# Editing a nanobody against a DUF1905 domain-containing protein

The target is a DUF1905 domain-containing protein from an Actinomycetes bacterium, and the binder is a nanobody. Residues are numbered straight along each chain, not by an antibody scheme.

Target sequence: MDFSFSGEIWIFAGGGSWYFITLPHDLADEIQARSAGQTRGFGSIRVQAQIGTTTWSTSLFRDKKSASYILPLKKEVRLSQKLKAGQSVKVKFSLTEL

Starting nanobody, the first working design: EVKLVESGGGLVQPGGSLRLSCAASGSILRYLGLGWYRQTPGKQRDLVADILLGDQKNYGDSVKGRFTISRDNTKNTVYLQMNSLKPEDTAVYYCYGFSSRDDEYWGQGTQVTVSS

Computed backbone of the complex, before any changes:
Amino acid sequence: MDFSFSGEIWIFAGGGSWYFITLPHDLADEIQARSAGQTRGFGSIRVQAQIGTTTWSTSLFRDKKSASYILPLKKEVRLSQKLKAGQSVKVKFSLTEL
Amino acid sequence: EVKLVESGGGLVQPGGSLRLSCAASGSILRYLGLGWYRQTPGKQRDLVADILLGDQKNYGDSVKGRFTISRDNTKNTVYLQMNSLKPEDTAVYYCYGFSSRDDEYWGQGTQVTVSS
Repeated sequence: MDFSFSGEIWIFAGGGSWYFITLPHDLADEIQARSAGQTRGFGSIRVQAQIGTTTWSTSLFRDKKSASYILPLKKEVRLSQKLKAGQSVKVKFSLTEL
Repeated sequence: EVKLVESGGGLVQPGGSLRLSCAASGSILRYLGLGWYRQTPGKQRDLVADILLGDQKNYGDSVKGRFTISRDNTKNTVYLQMNSLKPEDTAVYYCYGFSSRDDEYWGQGTQVTVSS
């Protein structure tokens, strides 16, 4: 995995039971620069993510409010690693499409 | 099952308006994002507009100022209001969504034809 960071898990207040981790700004700036001129819909960048022993395919989504990217944590990943809101976790990831 | 169904396409004169609807099966809150792509024959699908949770919106450069995306969570529907239509807007318009399972979903498409 090319990148690593730690972040706190948070829940989107607008419903739908969406869990995210926000990238640190310095890492988000690097990711944005690497993807310049090549974006999918939603300002997204495809990644392979890892928490503990669990690896899955997902996307980083551009979040204008935080001026960063957010990483969604789907239910099966949260159950596998027993993840809860407020918890700080180490995330590894690699960009899979440019 | 996840299903996205477009409606509202048709034939319209240049300068006219159309409103596209995309009805999502189940709760629209299961989607991190919903949006619209368009495709002309022989070309790749181009991003038209999308909307994320929290109503963050993005538009393709060629439609900024003319098209507006919106979401009605109570109707589980995303809308694309298309104003000041040009012949270059002629395409099949596809609803597109990213779900809570990290899966991407596409509607069947609705034809928009802008011609005098």

Every structure and binding outcome described here was computed; nothing was measured in a laboratory.

## L53F and D102S

This design changed L53 in CDR2 to F and D102 in CDR3 to S. Its predicted binding was weaker than the working design's, so neither edit was kept. L53 had packed on the target's F12, W18 and F20; F53 kept F12 and F20 but exchanged W18 for I70. D102 had hydrogen-bonded to the target's T58 and formed a salt bridge with its K74, while S102 held no lasting contact. Losing the negative charge that faced K74 probably hurt, though F53 may share the blame.

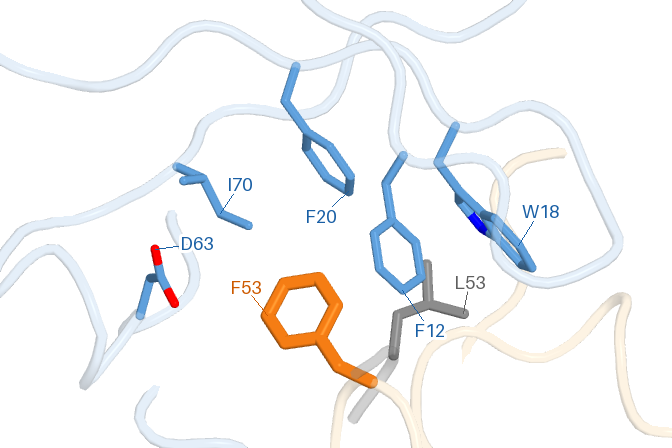
Close-up of L53F, with the old side chain in gray, the new one in orange, and the target's F12, W18, F20, D63 and I70 in blue. Only one of the repeated predictions is pictured each time, with dashes for its possible hydrogen bonds; the text goes by what most predictions agree on, which may be fewer bonds.

## Y31R and S100L

Here Y31 in CDR1 became R and S100 in CDR3 became L. The pair was computed to be unfavorable, and the working design stayed as it was. Residue 31 only grazed the target's W18, before and after. S100 had packed on W18, and L100 did so too while adding the target's P72. Elsewhere, the binder's L47 lost its packing on the target's G41. The contacts do not single out a cause, but they show that extra greasy contact need not bring stronger predicted binding.

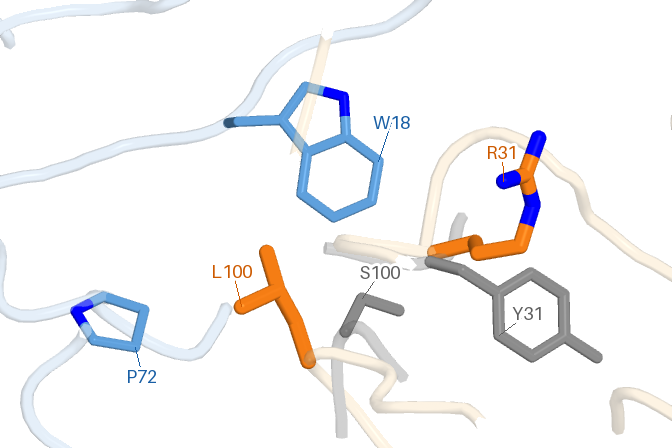
Close-up of Y31R and S100L with the target's W18 and P72.

## R30H and Y31I

Two neighbors in CDR1 changed together: R30 to H and Y31 to I. The calculation disfavored this design, and both edits were dropped. All four side chains, old and new, made only glancing contact with the target's W18. The larger differences lay in CDR3, where D102 left T58 for a salt bridge with the target's R46, and E104 lost its salt bridge with R40. How the CDR1 edits might have caused those shifts is not clear from the model.

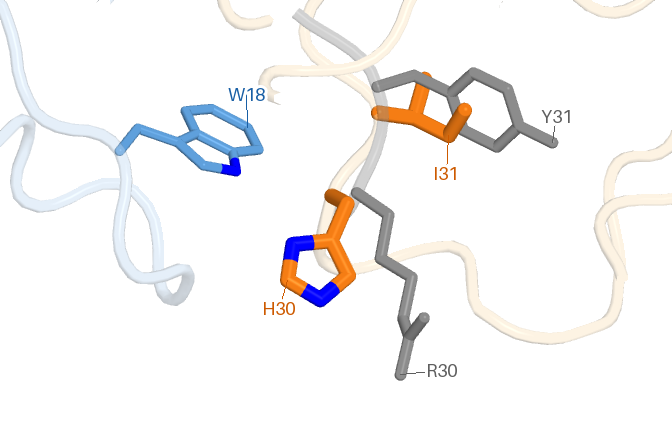
Close-up of R30H and Y31I with the target's W18.

## G33L and K57I

This design replaced G33 in CDR1 with L and K57 in CDR2 with I. Predicted binding was stronger, and both edits were carried into the working design. G33 had merely brushed the target's F42, whereas L33 packed on its F61. Residue 57 kept its backbone hydrogen bond to the target's K64, which does not depend on the side chain. Around them, L32 gained packing on P72, L47 gained packing on F42, and Q56 gained a hydrogen bond to D63. Some hydrogen bonds disappeared, including those from Y37 and D50 to the target's backbone. The new greasy contact between L33 and F61 is a plausible source of the gain, but the edits were not separated.

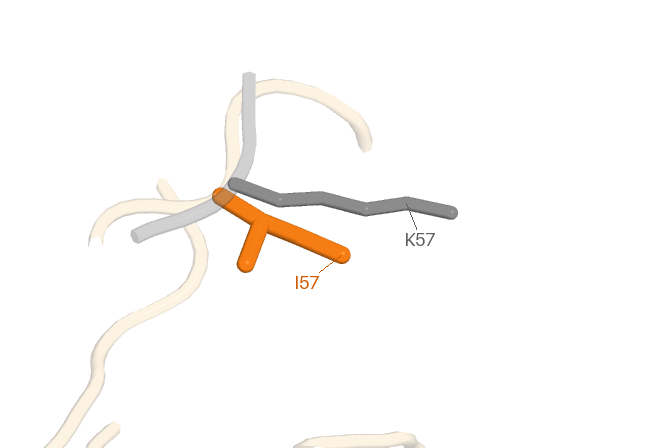
Close-up of K57I, where no target residue is close enough to be drawn.

## F98Q and S100V

In CDR3, F98 became Q and S100 became V. The design was predicted to be strongly deleterious, so F98 and S100 remained. F98 had packed on the target's S59, F61 and P72. Q98 hydrogen-bonded to S44 and S59 but packed only on F61. V100 reduced the earlier packing on W18 to a light touch. D102 also gave up its hydrogen bonds to the target's W56 and T58, pairing with R46 instead. The new hydrogen bonds of Q98 probably did not repay the loss of an aromatic ring from a largely greasy site.

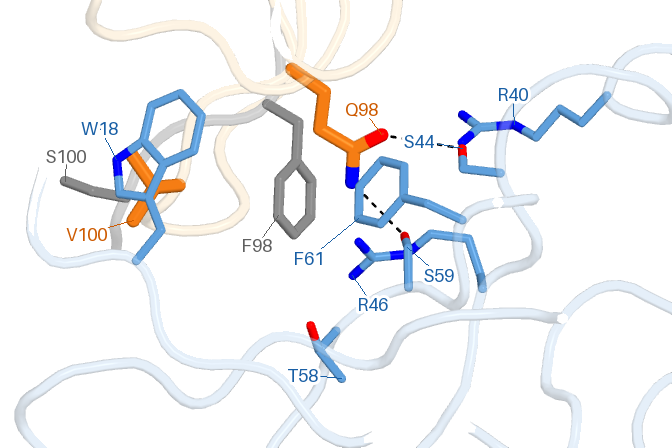
Close-up of F98Q and S100V with the target's W18, R40, S44, R46, T58, S59 and F61.

## Y31F and L52I

This design combined Y31F in CDR1 with L52I in CDR2. It was expected to reduce affinity greatly, and the working design was left unchanged. On paper little had moved: residue 31 still grazed the target's W18, and residue 52 still packed on its F61. Both edits were small, one removing a hydroxyl and the other changing where a greasy side chain branches. The listed contacts do not explain so large a predicted loss.

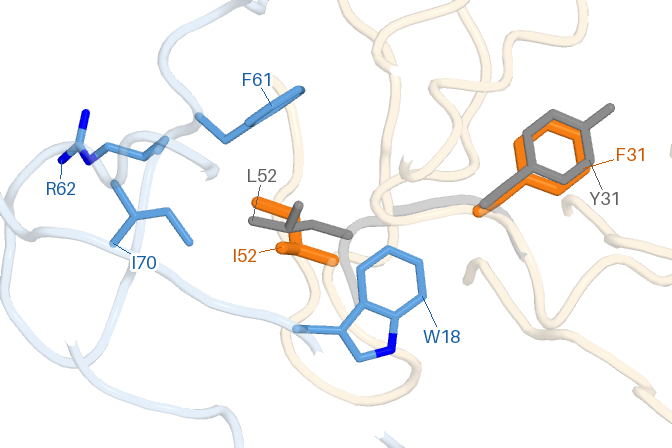
Close-up of Y31F and L52I with the target's W18, F61, R62 and I70.

## I57L and R101D

I57 in CDR2 became L, and R101 in CDR3 became D. The pair was predicted to be neutral, and the working design kept I57 and R101. L57 retained the backbone hydrogen bond to the target's K64. Residue 101 only skimmed K74 whether it was R or D. Reversing a charge may matter little where contact is this slight, although two opposing effects could also have canceled.

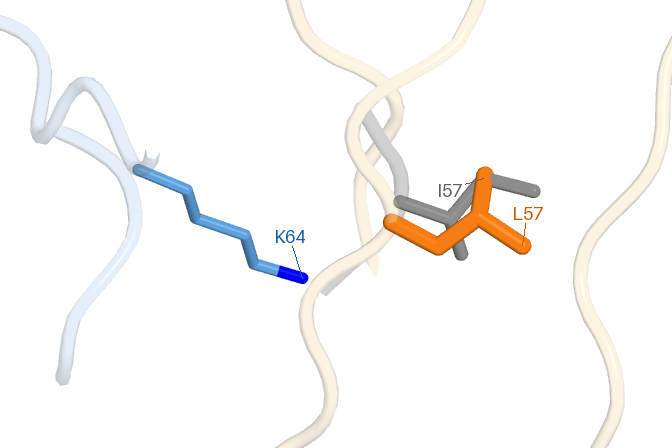
Close-up of I57L with the target's K64.

## L52R and D55R

Two CDR2 positions, L52 and D55, both became R. Predicted binding was far weaker, and neither edit was adopted. L52 had packed on the target's F61; R52 instead hydrogen-bonded to the backbone of R62. Residue 55 had no lasting contact in either form. Q56 lost its hydrogen bond to the backbone of K64. Two added positive charges probably sat poorly beside a part of the target that already carries R62, K64 and K65.

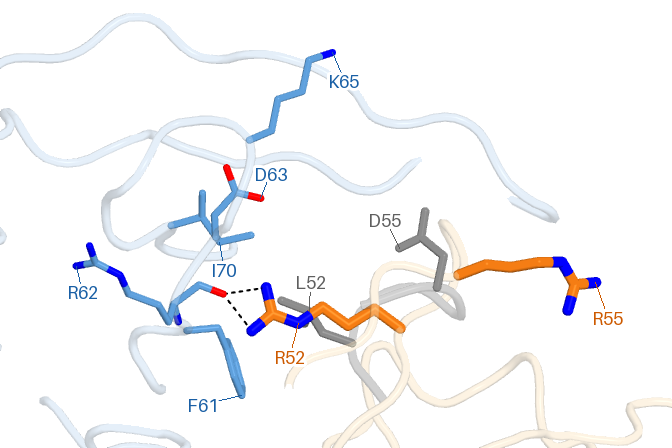
Close-up of L52R and D55R with the target's F61, R62, D63, K65 and I70.

## L32M and F98L

L32 in CDR1 became M, and F98 in CDR3 became L. The calculation strongly disfavored this design, so the working design stood. L32 had packed on the target's W18, F20, F61 and P72, but M32 held no steady contact. L98 kept only F61. The binder shifted on the target, with Y31 now packing on G15 and G16, and D102 lost its hydrogen bonds to W56 and T58. L98 was still greasy, so the missing bulk and aromaticity of F98 may have mattered, but M32 could be equally responsible.

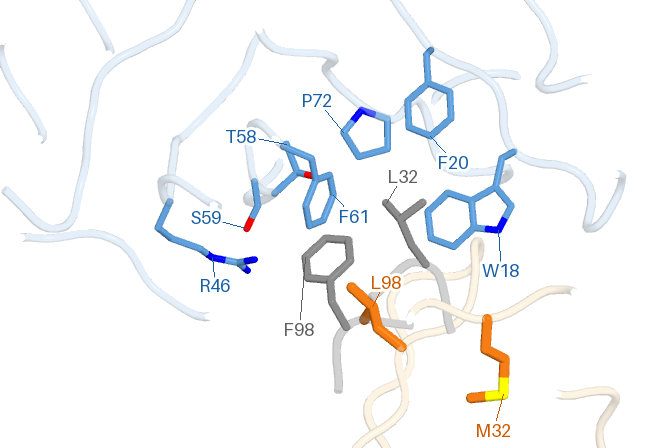
Close-up of L32M and F98L with the target's W18, F20, R46, T58, S59, F61 and P72.

## Q56L and F98M

This design paired Q56L in CDR2 with F98M in CDR3. It was computed to be highly unfavorable, and neither edit was retained. Q56 had hydrogen-bonded to the target's D63 and to the backbone of K64, which the side chain of L cannot do. F98 had packed on S59, F61 and P72. The model settled on no reliable placement for the edited binder, so its new contacts cannot be read.

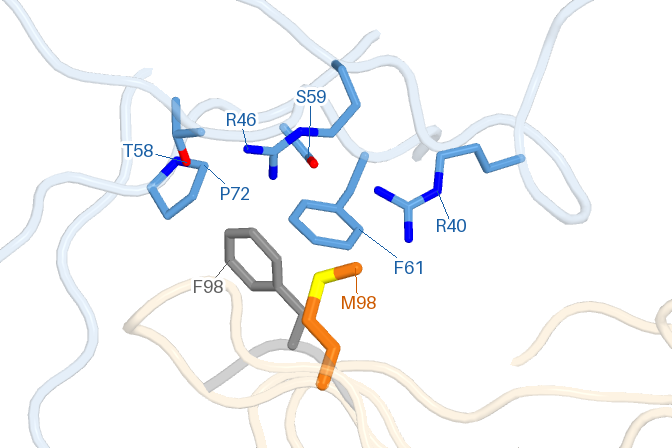
Close-up of F98M with the target's R40, R46, T58, S59, F61 and P72.

## L53V and S99D

L53 in CDR2 became V, and S99 in CDR3 became D. The design was expected to enhance affinity, and both edits joined the working design. V53 packed on the same three target residues as L53: F12, W18 and F20. Residue 99 had no lasting contact before or after. Nearby, Q56 exchanged its hydrogen bond to D63 for one to the backbone of R62, and packed on D63 and K64. V53 shows that a smaller greasy side chain could fill this role, but the contacts do not reveal which edit brought the predicted gain.

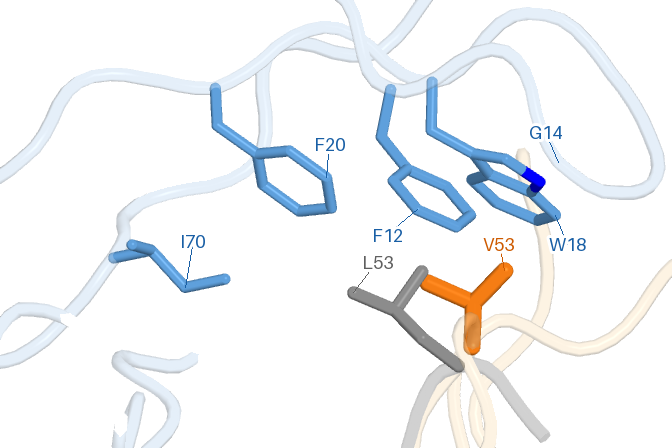
Close-up of L53V with the target's F12, G14, W18, F20 and I70.

## Y31T and D50E

Y31 in CDR1 became T, and D50 in CDR2 became E. Predicted binding was much weaker, leaving the working design in place. T31 grazed the target's W18 just as Y31 had. D50 had lightly touched G43, while the longer E50 held no lasting contact. Q56 returned to D63, losing its hydrogen bond to the backbone of R62 and its packing on K64. These modest changes do not clearly account for the size of the drop.

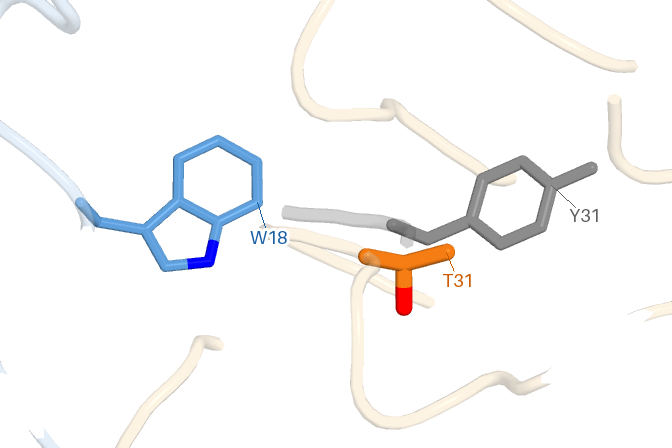
Close-up of Y31T with the target's W18.

## V53W and F98T

This design put W at V53 in CDR2 and T at F98 in CDR3. It was predicted to be severely deleterious, and V53 and F98 were kept. V53 had packed on the target's F12, W18 and F20, and F98 on its T58, S59, F61 and P72. No dependable arrangement emerged for the edited binder. One side chain became much larger and the other lost its ring, and either could have upset the fit.

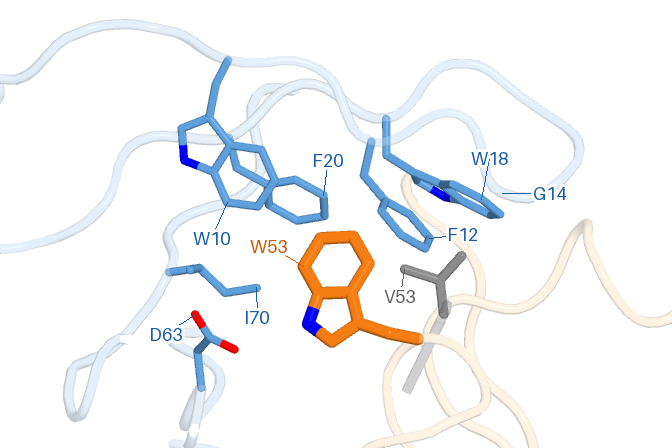
Close-up of V53W with the target's W10, F12, G14, W18, F20, D63 and I70.

## L52F and G54M

In CDR2, L52 became F and G54 became M. The design was disfavored by the calculation, and both edits were set aside. F52 held the target's F61 and added I70. M54 packed on W10, F12 and F20, where G54 had only brushed F12. Meanwhile V53 lost its packing on F20. The added bulk may have crowded V53, so that more contact did not mean a better predicted fit.

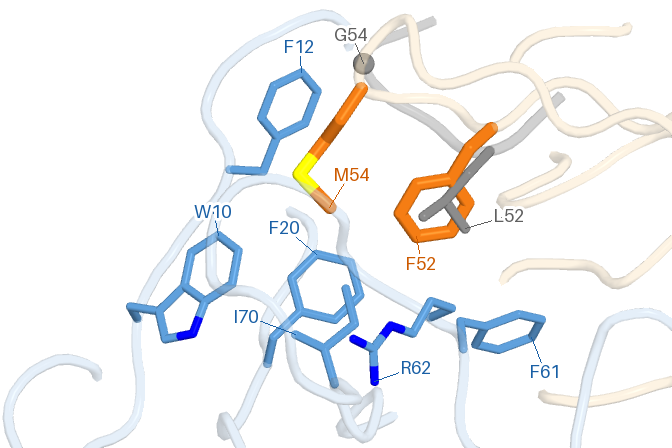
Close-up of L52F and G54M with the target's W10, F12, F20, F61, R62 and I70.

## L32Q and R101Y

L32 in CDR1 became Q, and R101 in CDR3 became Y. Affinity was expected to fall sharply, so the working design did not change. Q32 kept packing on the target's W18 but lost F20, F61 and P72. Residue 101 still just skimmed K74. L52 also came away from F61, and Q56 lost its hydrogen bond to the backbone of R62. New contacts from Y37 to G43 and S44 did not compensate. A polar side chain at position 32 was probably a poor match for its greasy surroundings.

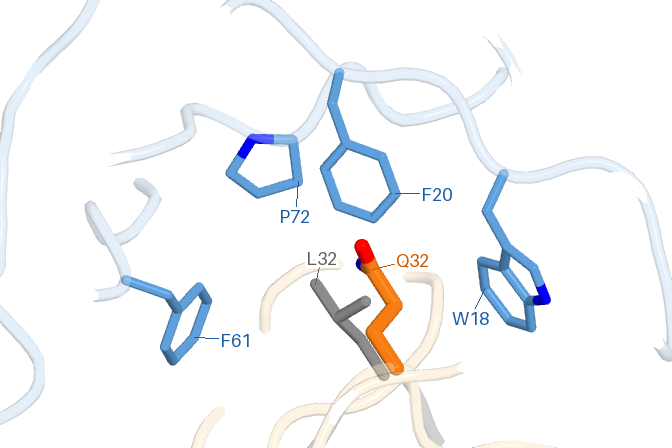
Close-up of L32Q with the target's W18, F20, F61 and P72.

## G54S and I57P

Two more CDR2 edits came together: G54 to S and I57 to P. The pair was computed to be very unfavorable, and neither was carried forward. S54 packed on the target's F12, and P57 still made the backbone hydrogen bond to K64. However, V53 lost its packing on F20, and F98 lost its packing on P72. Proline's rigidity may have strained the loop, though S54 could also have contributed.

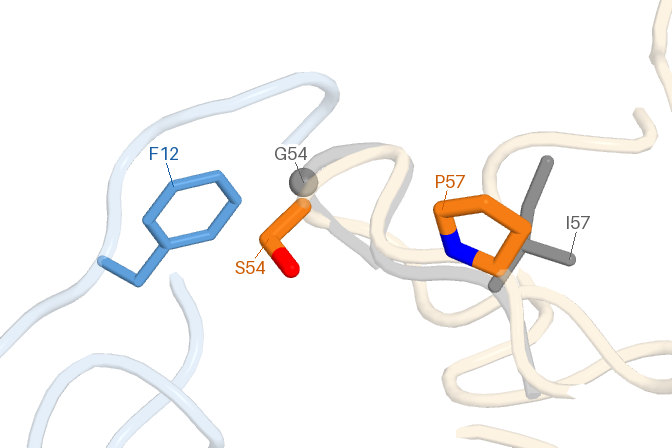
Close-up of G54S and I57P with the target's F12.

## L32W and D102R

L32 in CDR1 became W, and D102 in CDR3 became R. Predicted binding was far weaker, and the working design was retained. The binder took a different position on the target. W32 packed on F12, F20 and F61. D102 had hydrogen-bonded to W56 and T58 and packed on K74; R102 formed a salt bridge with D63 but also lay close to K65, which has the same charge. That reversal of charge probably contributed, although the bulk of W32 may have too.

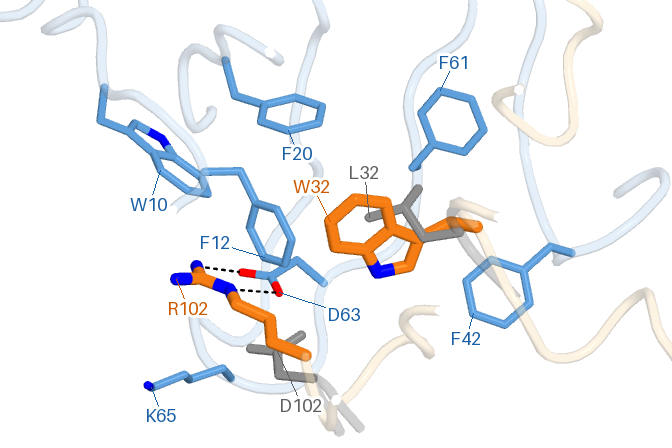
Close-up of L32W and D102R, the old binder laid onto the new pose, with the target's W10, F12, F20, F42, F61, D63 and K65.

## The best design

The best design was the one that added L53V and S99D to G33L and K57I. Its predicted binding was far stronger than the starting nanobody's.

Best nanobody sequence: EVKLVESGGGLVQPGGSLRLSCAASGSILRYLLLGWYRQTPGKQRDLVADILVGDQINYGDSVKGRFTISRDNTKNTVYLQMNSLKPEDTAVYYCYGFDSRDDEYWGQGTQVTVSS

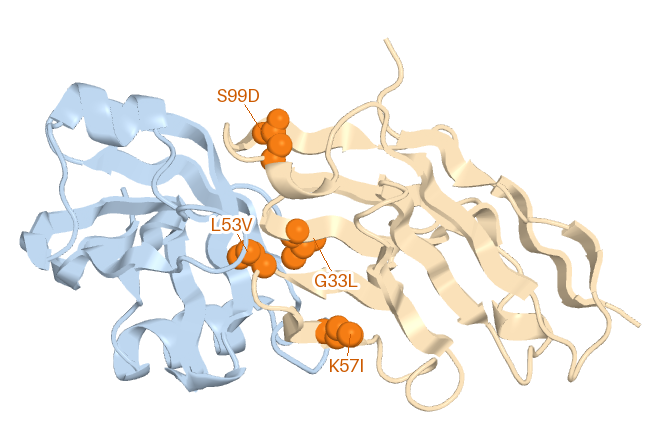
The whole final complex, with the target in pale blue, the binder in pale orange, and side chains that differ from the start as orange spheres.

## What this target wants from a binder

The predictions favor a greasy center with polar contacts around it. In the binder, L32, L33, L52, V53 and F98 cover the target's F12, W18, F20, F61 and P72. Position 98 appears to need F: Q, L, M and T all came with large predicted losses, though always beside another edit. Position 32 favors L over M, Q or W, and position 52 favors L over I, R or F, with the same caution. At position 53, L and V both served, while designs with F or W fared worse.

At the edges, polar groups matter. D102 is best left as D, near the target's T58 and K74, since designs with S or R there lost ground. Q56 reaches the backbone of R62 and K64, and its one replacement, L, came in a failed pair. Position 57 accepted I, and L looked similar, but P appeared in a much weaker design.

The predictions advise against extra positive charge near R62, K64 and K65, and against side chains at G54, where both M and S coincided with V53 losing F20. Y31 is also best left alone, although its light contact with W18 does not explain why. Because every design carried two edits, these are leanings to test one at a time, not settled rules.